Reshaping a nanobody against archaeal ribosomal protein eL20

The nanobody covers a mostly helical surface of eL20, a protein of the archaeal large ribosomal subunit, where aromatic and aliphatic side chains lie among lysines and arginine.

Target sequence: MLSIYRVSGKFRMGEFIQKFSIEVIAENEDKAKEYTYSILGSKHKVKRYHIWIQDIQKISPDEAEDPRVAFKYKLLTEGQIVQ

Starting nanobody: QVQLQESGGGLVQAGGSLRLSCAASGSISSFFFMDWDRQAPGKQRELVATIINDGRIGYADSVKGRFTISRDNAKNTVYLQMNSLKPEDTAVYYCNAERSPAVVGEYSYWGQGTQVTVSS

Modelled complex:
């Protein structure tokens, strides 16, 4: 069963620590964490040991701040969608 | 690294049709999502159509029934057939792709965009 997870924390980028907050669609928290590591690692070229997840929340589609996430969640769970 | 290139844009009269193409430098069968987005002047980019690697398709309300997304894995190309075009469809259309079902609302491979102008 897919859910939307809001994952937040910090990562090291060079000399600086940056905060992050992202929304991911995943089957469970463990997958949401794995996707978060993969996305941040790819996006910012940072190693996994320099990414620290501090919070993970399951959120509803109506709470999602990213309209692409909400749209694609509905497509994955409801099939063809309108929005 | 995959590159996407859109083509097929142009000037068309209201009520007309265009077919956009998005050619990929690598295999599109490895992408979980292939999308078309558009951005009109002074507006935010909006998702227009999405196709999942299992064939499921989604459309924005504003284009449902008029636009059709499809893909040809053999040609590594995604298409957007746009029928019954309206002036409000005027925008730069972008193709993008995502390898993972874990959508983060950004980060996919993007093309340069193709201009579609619909005159009344």
């Amino acid at each position: 069963m897919l859910s939307i997870y809001r994952v937040s924390g910090k990562f090291r980028m060079g000399e600086f620590i940056q905060k992050f907050s992202i929304e991911v669609i995943a089957e469970n928290e463990d997958k949401a964490k794995e996707y978060t590591y993969s996305i941040l690692g790819s996006k910012h070229k940072v190693k996994r040991y320099h990414i620290w997840i501090q919070d993970i929340q399951k959120i509803s589609p109506d709470e999602a701040e990213d309209p692409r996430v909400a749209f694609k969640y509905k497509l994955l769970t409801e099939g063809q969608i309108v929005q | 690294q995959v590159q996407l290139q859109e083509s097929g844009g142009g000037l068309v009269q209201a009520g007309g049709s265009l077919r956009l193409s998005c050619a990929a430098s690598g295999s599109i069968s490895s992408f979980f999502f292939m999308d078309w987005d558009r951005q009109a002047p002074g507006k935010q980019r909006e998702l227009v159509a999405t196709i999942i690697n299992d064939g499921r398709i989604g459309y924005a309300d504003s284009v449902k029934g008029r636009f059709t997304i499809s893909r040809d894995n053999a040609k590594n190309t995604v298409y957007l057939q746009m029928n019954s075009l309206k002036p409000e469809d005027t925008a730069v259309y972008y193709c993008n792709a995502e390898r993972s079902p874990a959508v983060v609302g950004e980060y996919s491979y993007w093309g340069q965009g193709t201009q579609v102008t619909v005159s009344s």

Every structure and binding verdict here comes from computation, not experiment. Numbering is sequential along each chain, with no antibody scheme. Swapped residues always belong to the binder, and the residues they touch to the target.

At the start, the binder's Asp35 forms salt bridges to target Arg68 and Lys72, and its Asp37 also pairs with Arg68. Binder Phe32, Phe33, Leu47 and Ile52 together cover target Phe71, Leu75 and Leu76. This design is the first running best.

1. The first variant has leucine in place of Gly58 in CDR2, plus alanine in place of Val104 and leucine in place of Tyr107 in CDR3. Gly58 grazes Phe71 and Leu75, Val104 grazes Glu23, Asp66 and Val69, and Tyr107 rests on Lys43. It ranks about the same and is not kept. Leu58 lies against Phe71, Lys74 and Leu75, and both new CDR3 residues meet Ile39, yet the added contacts bring no clear gain.

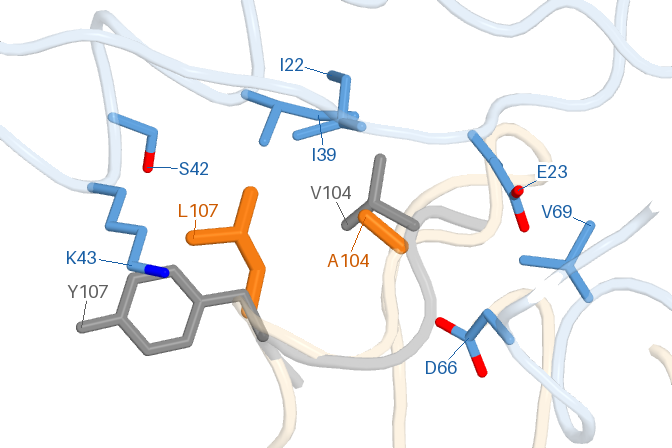
Alanine in place of Val104 and leucine in place of Tyr107, with old side chains gray, new ones orange, and target residues, including Ile39, Lys43 and Val69, blue. In every panel, a dashed line is a polar contact in that particular model; only those that persist from model to model count as bonds in the text.

2. CDR3 takes tyrosine in place of Pro101, which only brushes Ile25, Tyr35 and Leu76, and serine in place of Ala102, which sits against Tyr35. This is a better predicted binder and becomes the running best. Tyr101 contacts Leu2, Ile25 and Leu76 and hydrogen-bonds to Glu27, while Ser102 stays on Tyr35. The tyrosine's reach may help, but the swaps are not tested separately.

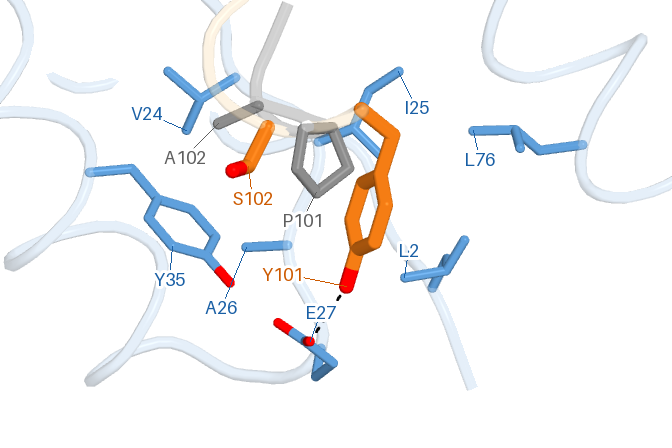
Tyrosine in place of Pro101 and serine in place of Ala102, near target Leu2, Ile25, Glu27 and Tyr35.

3. Threonine in place of Ile57, a CDR2 residue touching Val82, comes with proline in place of Tyr101 and alanine in place of Ser102, whose contacts are just described. The variant ranks worse. Its pose is too uncertain to read, though the result fits the idea that the Tyr101 and Ser102 pair is useful.

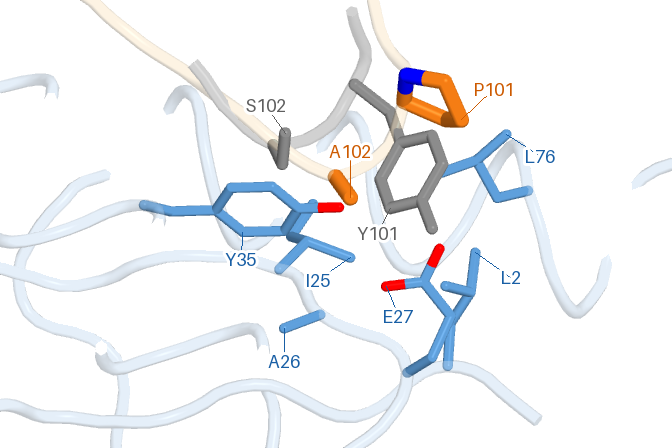
Proline in place of Tyr101 and alanine in place of Ser102, beside target Ile25, Glu27 and Tyr35.

4. Next come serine in place of Gly58, aspartate in place of Glu98 and arginine in place of Tyr101. Glu98, in CDR3, forms salt bridges with Arg68 and Lys72, Tyr101 bonds to Glu27, and Gly58 contacts little. The variant comes out behind in the prediction, with no reliable placement. A shorter acid may struggle to reach both basic residues, but any of the swaps could be responsible.

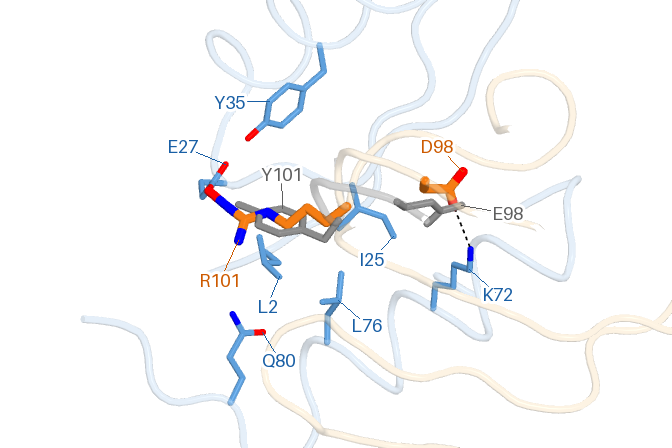
Arginine in place of Tyr101 and aspartate in place of Glu98, with target Glu27, Lys72 and Leu76.

5. This variant puts glutamate in place of Asp35 (CDR1), lysine in place of Tyr59 (CDR2) and methionine in place of Tyr101. Asp35 pairs with Arg68 and Lys72, Tyr59 skims Phe71 and Gln80, and Tyr101 reaches Glu27. It is expected to be a weaker binder. Glu35 bridges only to Lys72, and Met101 touches Leu2, Glu27 and Tyr35 without a hydrogen bond. Either lost polar link could matter.

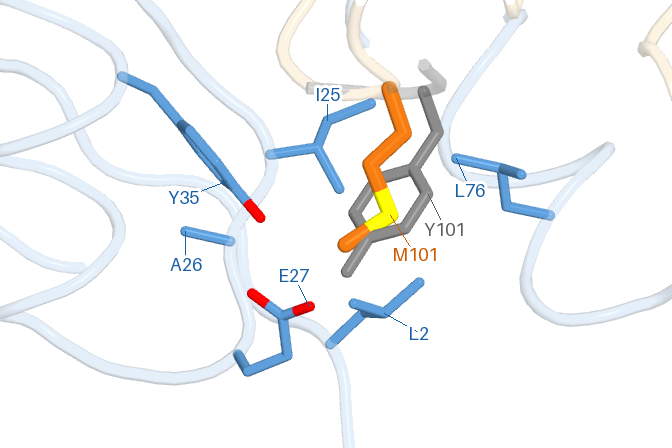
Methionine in place of Tyr101, among target Leu2, Glu27 and Tyr35.

6. The swaps are proline in place of Asp35, threonine in place of Asn96 and tryptophan in place of Tyr101. Asp35 and Tyr101 have the contacts above, while Asn96, in CDR3, lightly touches Arg68. The result is inferior by the score, and its geometry is uncertain. Proline removes the charge and may distort the strand that carries it.

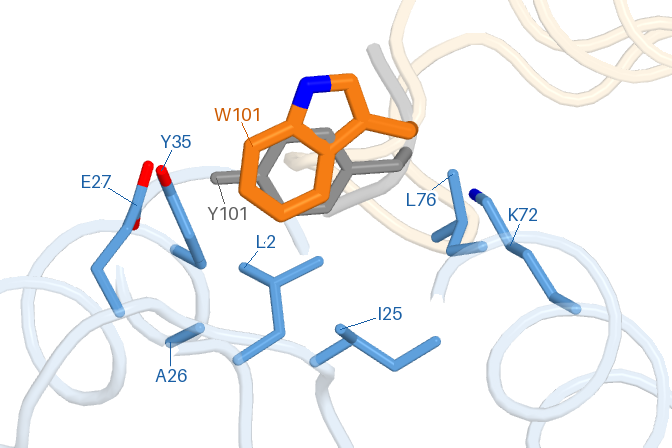
Tryptophan in place of Tyr101, near target Leu2, Ile25, Glu27 and Leu76.

7. Asparagine in place of Ile52 and asparagine in place of Tyr59, both in CDR2, accompany threonine in place of Ser102. Ile52 leans on Leu75, Tyr59 skims Phe71 and Gln80, and Ser102 meets Tyr35. This is a poorer predicted binder, with no dependable model of its contacts. A polar amide plausibly suits the target's leucine less well than isoleucine does.

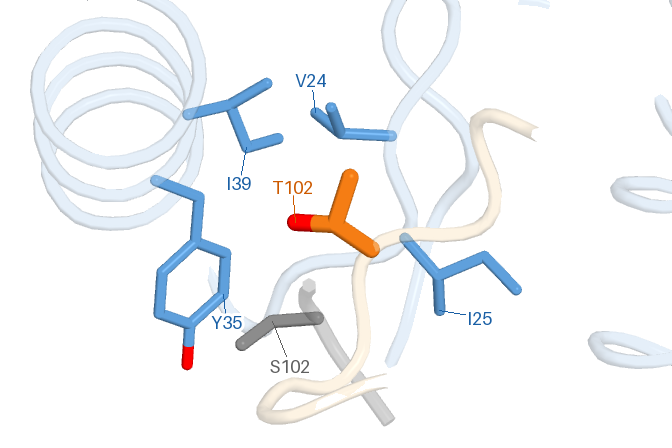
Threonine in place of Ser102, beside target Val24, Ile25, Tyr35 and Ile39.

8. A single swap puts leucine in place of Ile52, which rests on Leu75. It ranks better and is carried forward. Leu52 keeps the same partner, but binder Arg56 gains a hydrogen bond to the Leu75 backbone, Ser102 pairs backbone to backbone with Ile25, and Val104 meets Lys72, while Ile57 leaves Val82. Moving the side chain's branch point may let the whole nanobody settle differently.

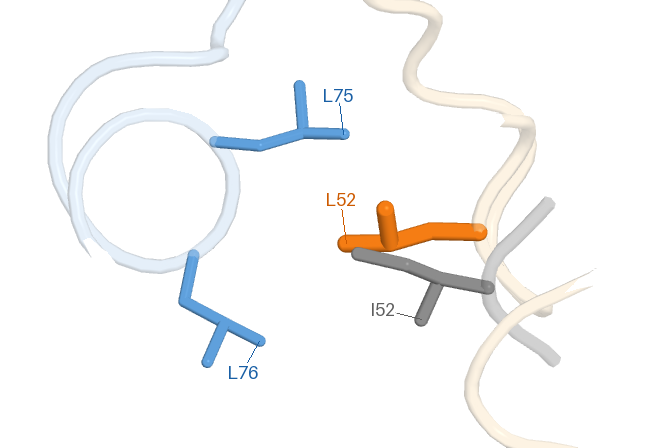
Leucine in place of Ile52, next to target Leu75 and Leu76.

9. Here we have asparagine in place of Asp35, glutamine in place of Glu98 and phenylalanine in place of Tyr107. Both acids bridge to Arg68 and Lys72, and Tyr107 now lies on Ile39. The prediction puts this variant behind. Asn35 hardly reaches Lys72 and Gln98 only hydrogen-bonds to it, while Phe107 covers Ile39, Ser42 and Lys43. Since the amides roughly preserve shape, lost charge is the likely cause.

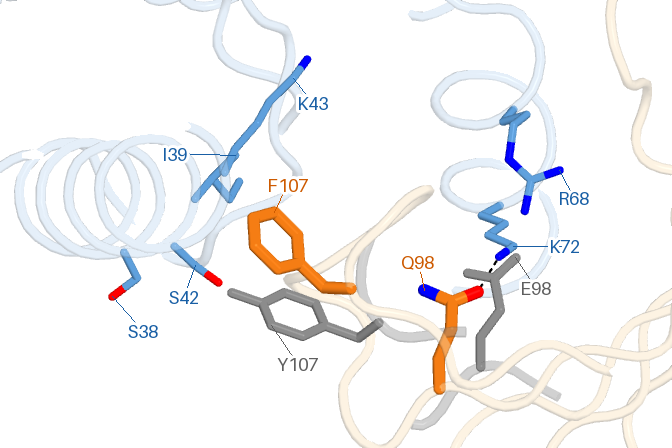
Phenylalanine in place of Tyr107 and glutamine in place of Glu98, with target Ile39, Lys43, Arg68 and Lys72.

10. Valine in place of Asp35 joins tyrosine in place of Thr50 and histidine in place of Tyr59. Asp35 holds its salt bridges, Thr50 in CDR2 sits against Lys72 and Leu75, and Tyr59 grazes Phe71. The variant ranks far worse and cannot be placed with confidence. It may suffer both from losing the acid and from crowding by a large ring nearby.

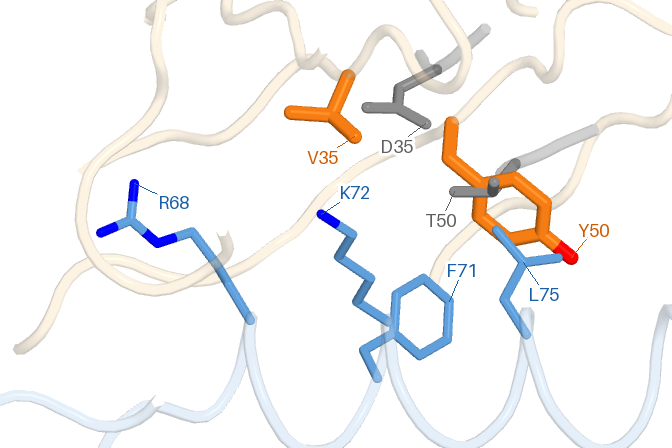
Tyrosine in place of Thr50 and valine in place of Asp35, facing target Arg68, Phe71, Lys72 and Leu75.

11. This variant has isoleucine in place of Gly58, arginine in place of Tyr59 and tyrosine in place of Ser102. The first two old residues brush Phe71, while Ser102 touches Tyr35 and bonds to the Ile25 backbone. It is inferior by the score. Ile58 covers Phe71, Lys74 and Leu75, Arg59 stays marginal, and Tyr102 keeps Tyr35 but not the backbone bond. Binder Arg56 and Val104 also lose contacts, so the added bulk may shift the fit.

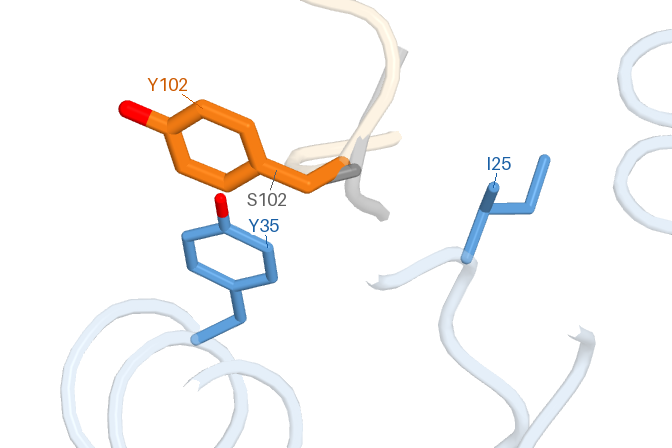
Tyrosine in place of Ser102, by target Ile25 and Tyr35.

12. CDR3 receives arginine in place of Tyr101, alanine in place of Val103 and isoleucine in place of Val104. Tyr101 hydrogen-bonds to Glu27, Val103 touches Val24 and Ile39, and Val104 touches Arg68, Val69 and Lys72. Expected to be a stronger binder, this becomes the running best. Arg101 forms a salt bridge with Glu27, Ala103 keeps Ile39, and Ile104 adds Ile25. Charge pairing and fuller packing may both contribute. Arg101 also appears in variant 4, so its companions may explain that setback.

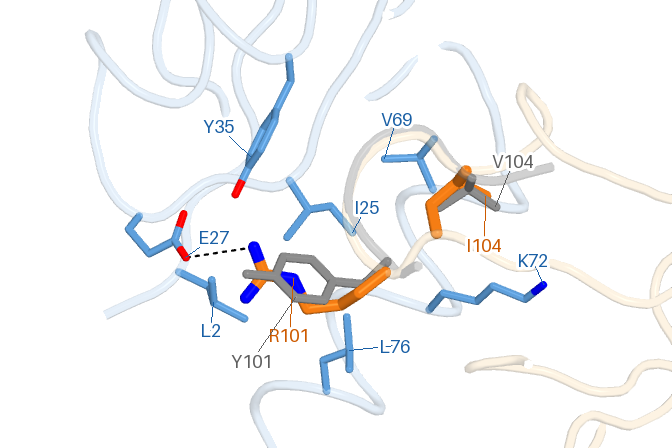
Arginine in place of Tyr101 and isoleucine in place of Val104, with target Ile25, Glu27, Val69 and Lys72.

13. The only swap is methionine in place of Asn96, which hydrogen-bonds to Arg68 in the running best. The variant is a far poorer predicted binder. Met96 touches Arg68 without that bond, binder Glu98 loses its salt bridge to the same arginine, and binder Arg56 and Tyr107 lose contacts too. A longer, nonpolar side chain probably disrupts the polar network around Arg68.

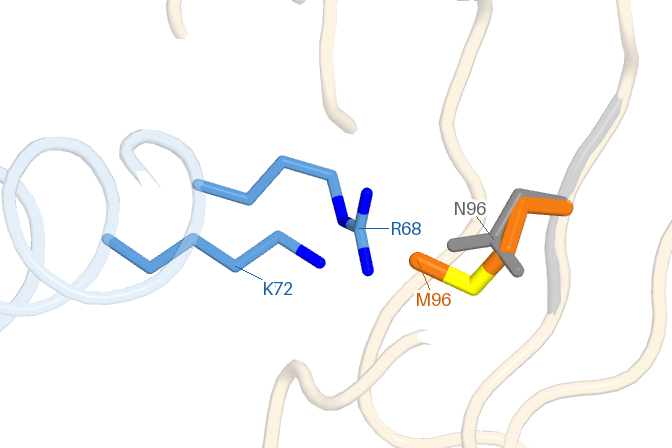
Methionine in place of Asn96 near target Arg68 and Lys72, with the old binder laid onto the new pose.

14. Arginine in place of Asp35 is paired with lysine in place of Arg101. Both old residues form salt bridges, Asp35 to Arg68 and Lys72, and Arg101 to Glu27. The variant comes out far behind in the prediction, with no trustworthy pose. Repulsion between Arg35 and the target's basic pair is the natural suspect, though the lysine may contribute.

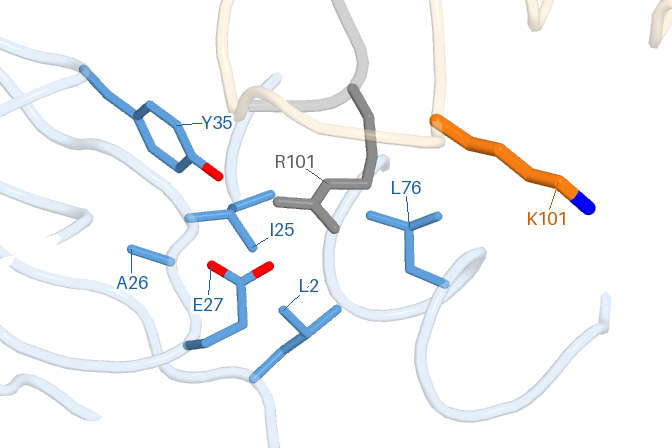
Lysine in place of Arg101, near target Leu2, Glu27 and Leu76.

15. Now come histidine in place of Phe33 (CDR1), asparagine in place of Gly58 and threonine in place of Gly105 (CDR3). Phe33 lies against Lys72 and Leu76, Gly58 grazes Phe71 and Leu75, and Gly105 has no steady partner. This ranks far worse, and the pose is too doubtful for contacts to explain why. A more polar ring or lost glycine flexibility could each be costly.

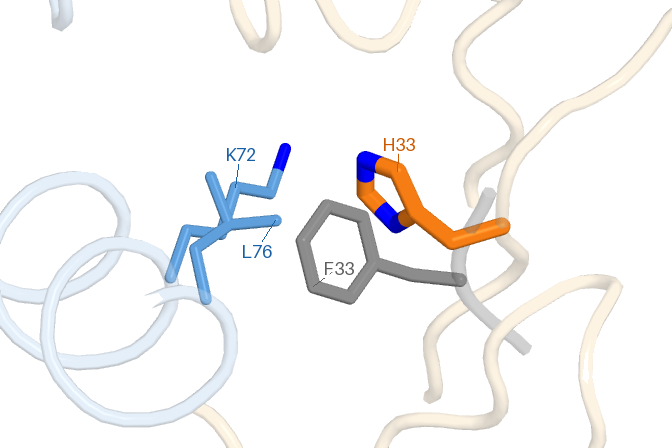
Histidine in place of Phe33, beside target Lys72 and Leu76.

16. This variant carries tryptophan in place of Phe33, asparagine in place of Tyr59 and leucine in place of Ser102. Phe33 rests on Lys72 and Leu76, Tyr59 skims Phe71, and Ser102 touches Tyr35 and hydrogen-bonds to the Ile25 backbone. It is superior by the score and is kept. Trp33 and Asn59 retain the old partners, while Leu102 trades the hydrogen bonds for packing across Leu2, Ile25 and Tyr35. Binder Glu106 also gains Ser38 and Ser42. Broader hydrophobic cover may outweigh the lost bonds, although no swap is isolated.

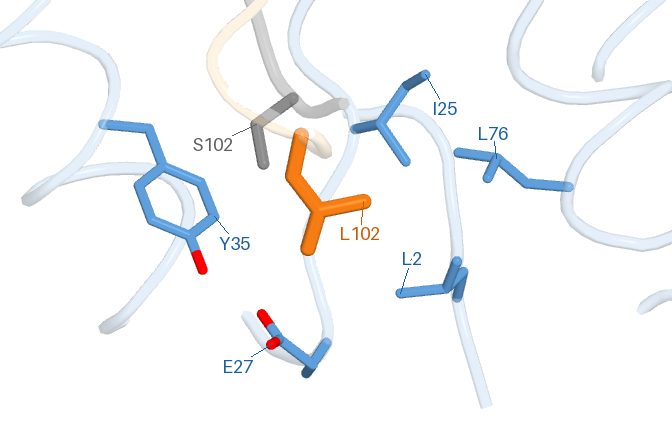
Leucine in place of Ser102, among target Leu2, Ile25 and Tyr35.

The overall best is variant 16, which builds on variants 2, 8 and 12. It ranks far better than the start, and its interface is predicted with confidence.

Final nanobody: QVQLQESGGGLVQAGGSLRLSCAASGSISSFFWMDWDRQAPGKQRELVATILNDGRIGNADSVKGRFTISRDNAKNTVYLQMNSLKPEDTAVYYCNAERSRLAIGEYSYWGQGTQVTVSS

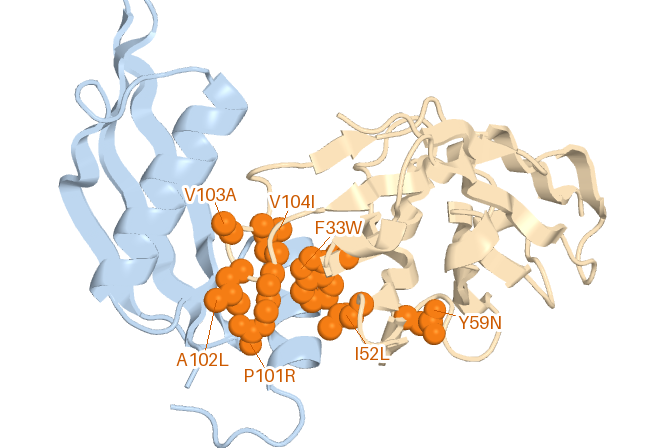
The whole final complex, with the target pale blue, the binder pale orange, and side chains that differ from the start as orange spheres.

The predictions favor an acidic, polar setting for target Arg68 and Lys72. Binder Asp35 and Asp37 supply the final salt bridges, with Asn96 and Glu98 retained nearby. Around these, they favor a large aromatic at binder position 33 against Lys72 and Leu76, leucine at 52 against Leu75, and Leu47 and Thr50 against Phe71. In CDR3, the favored combination has aliphatic residues at 102 to 104, covering target Leu2, Ile25, Tyr35, Ile39 and the basic pair, with binder Glu106 and Tyr107 at target Ser42. Arginine at 101 belongs to that combination, though its bridge to Glu27 is not among the final design's main contacts.

The clearest thing to avoid is methionine at binder position 96. Every variant that replaces Asp35 or Glu98 also ranks worse, always alongside other swaps, and filling the space at Gly58 adds contacts without a predicted benefit in the combinations tried.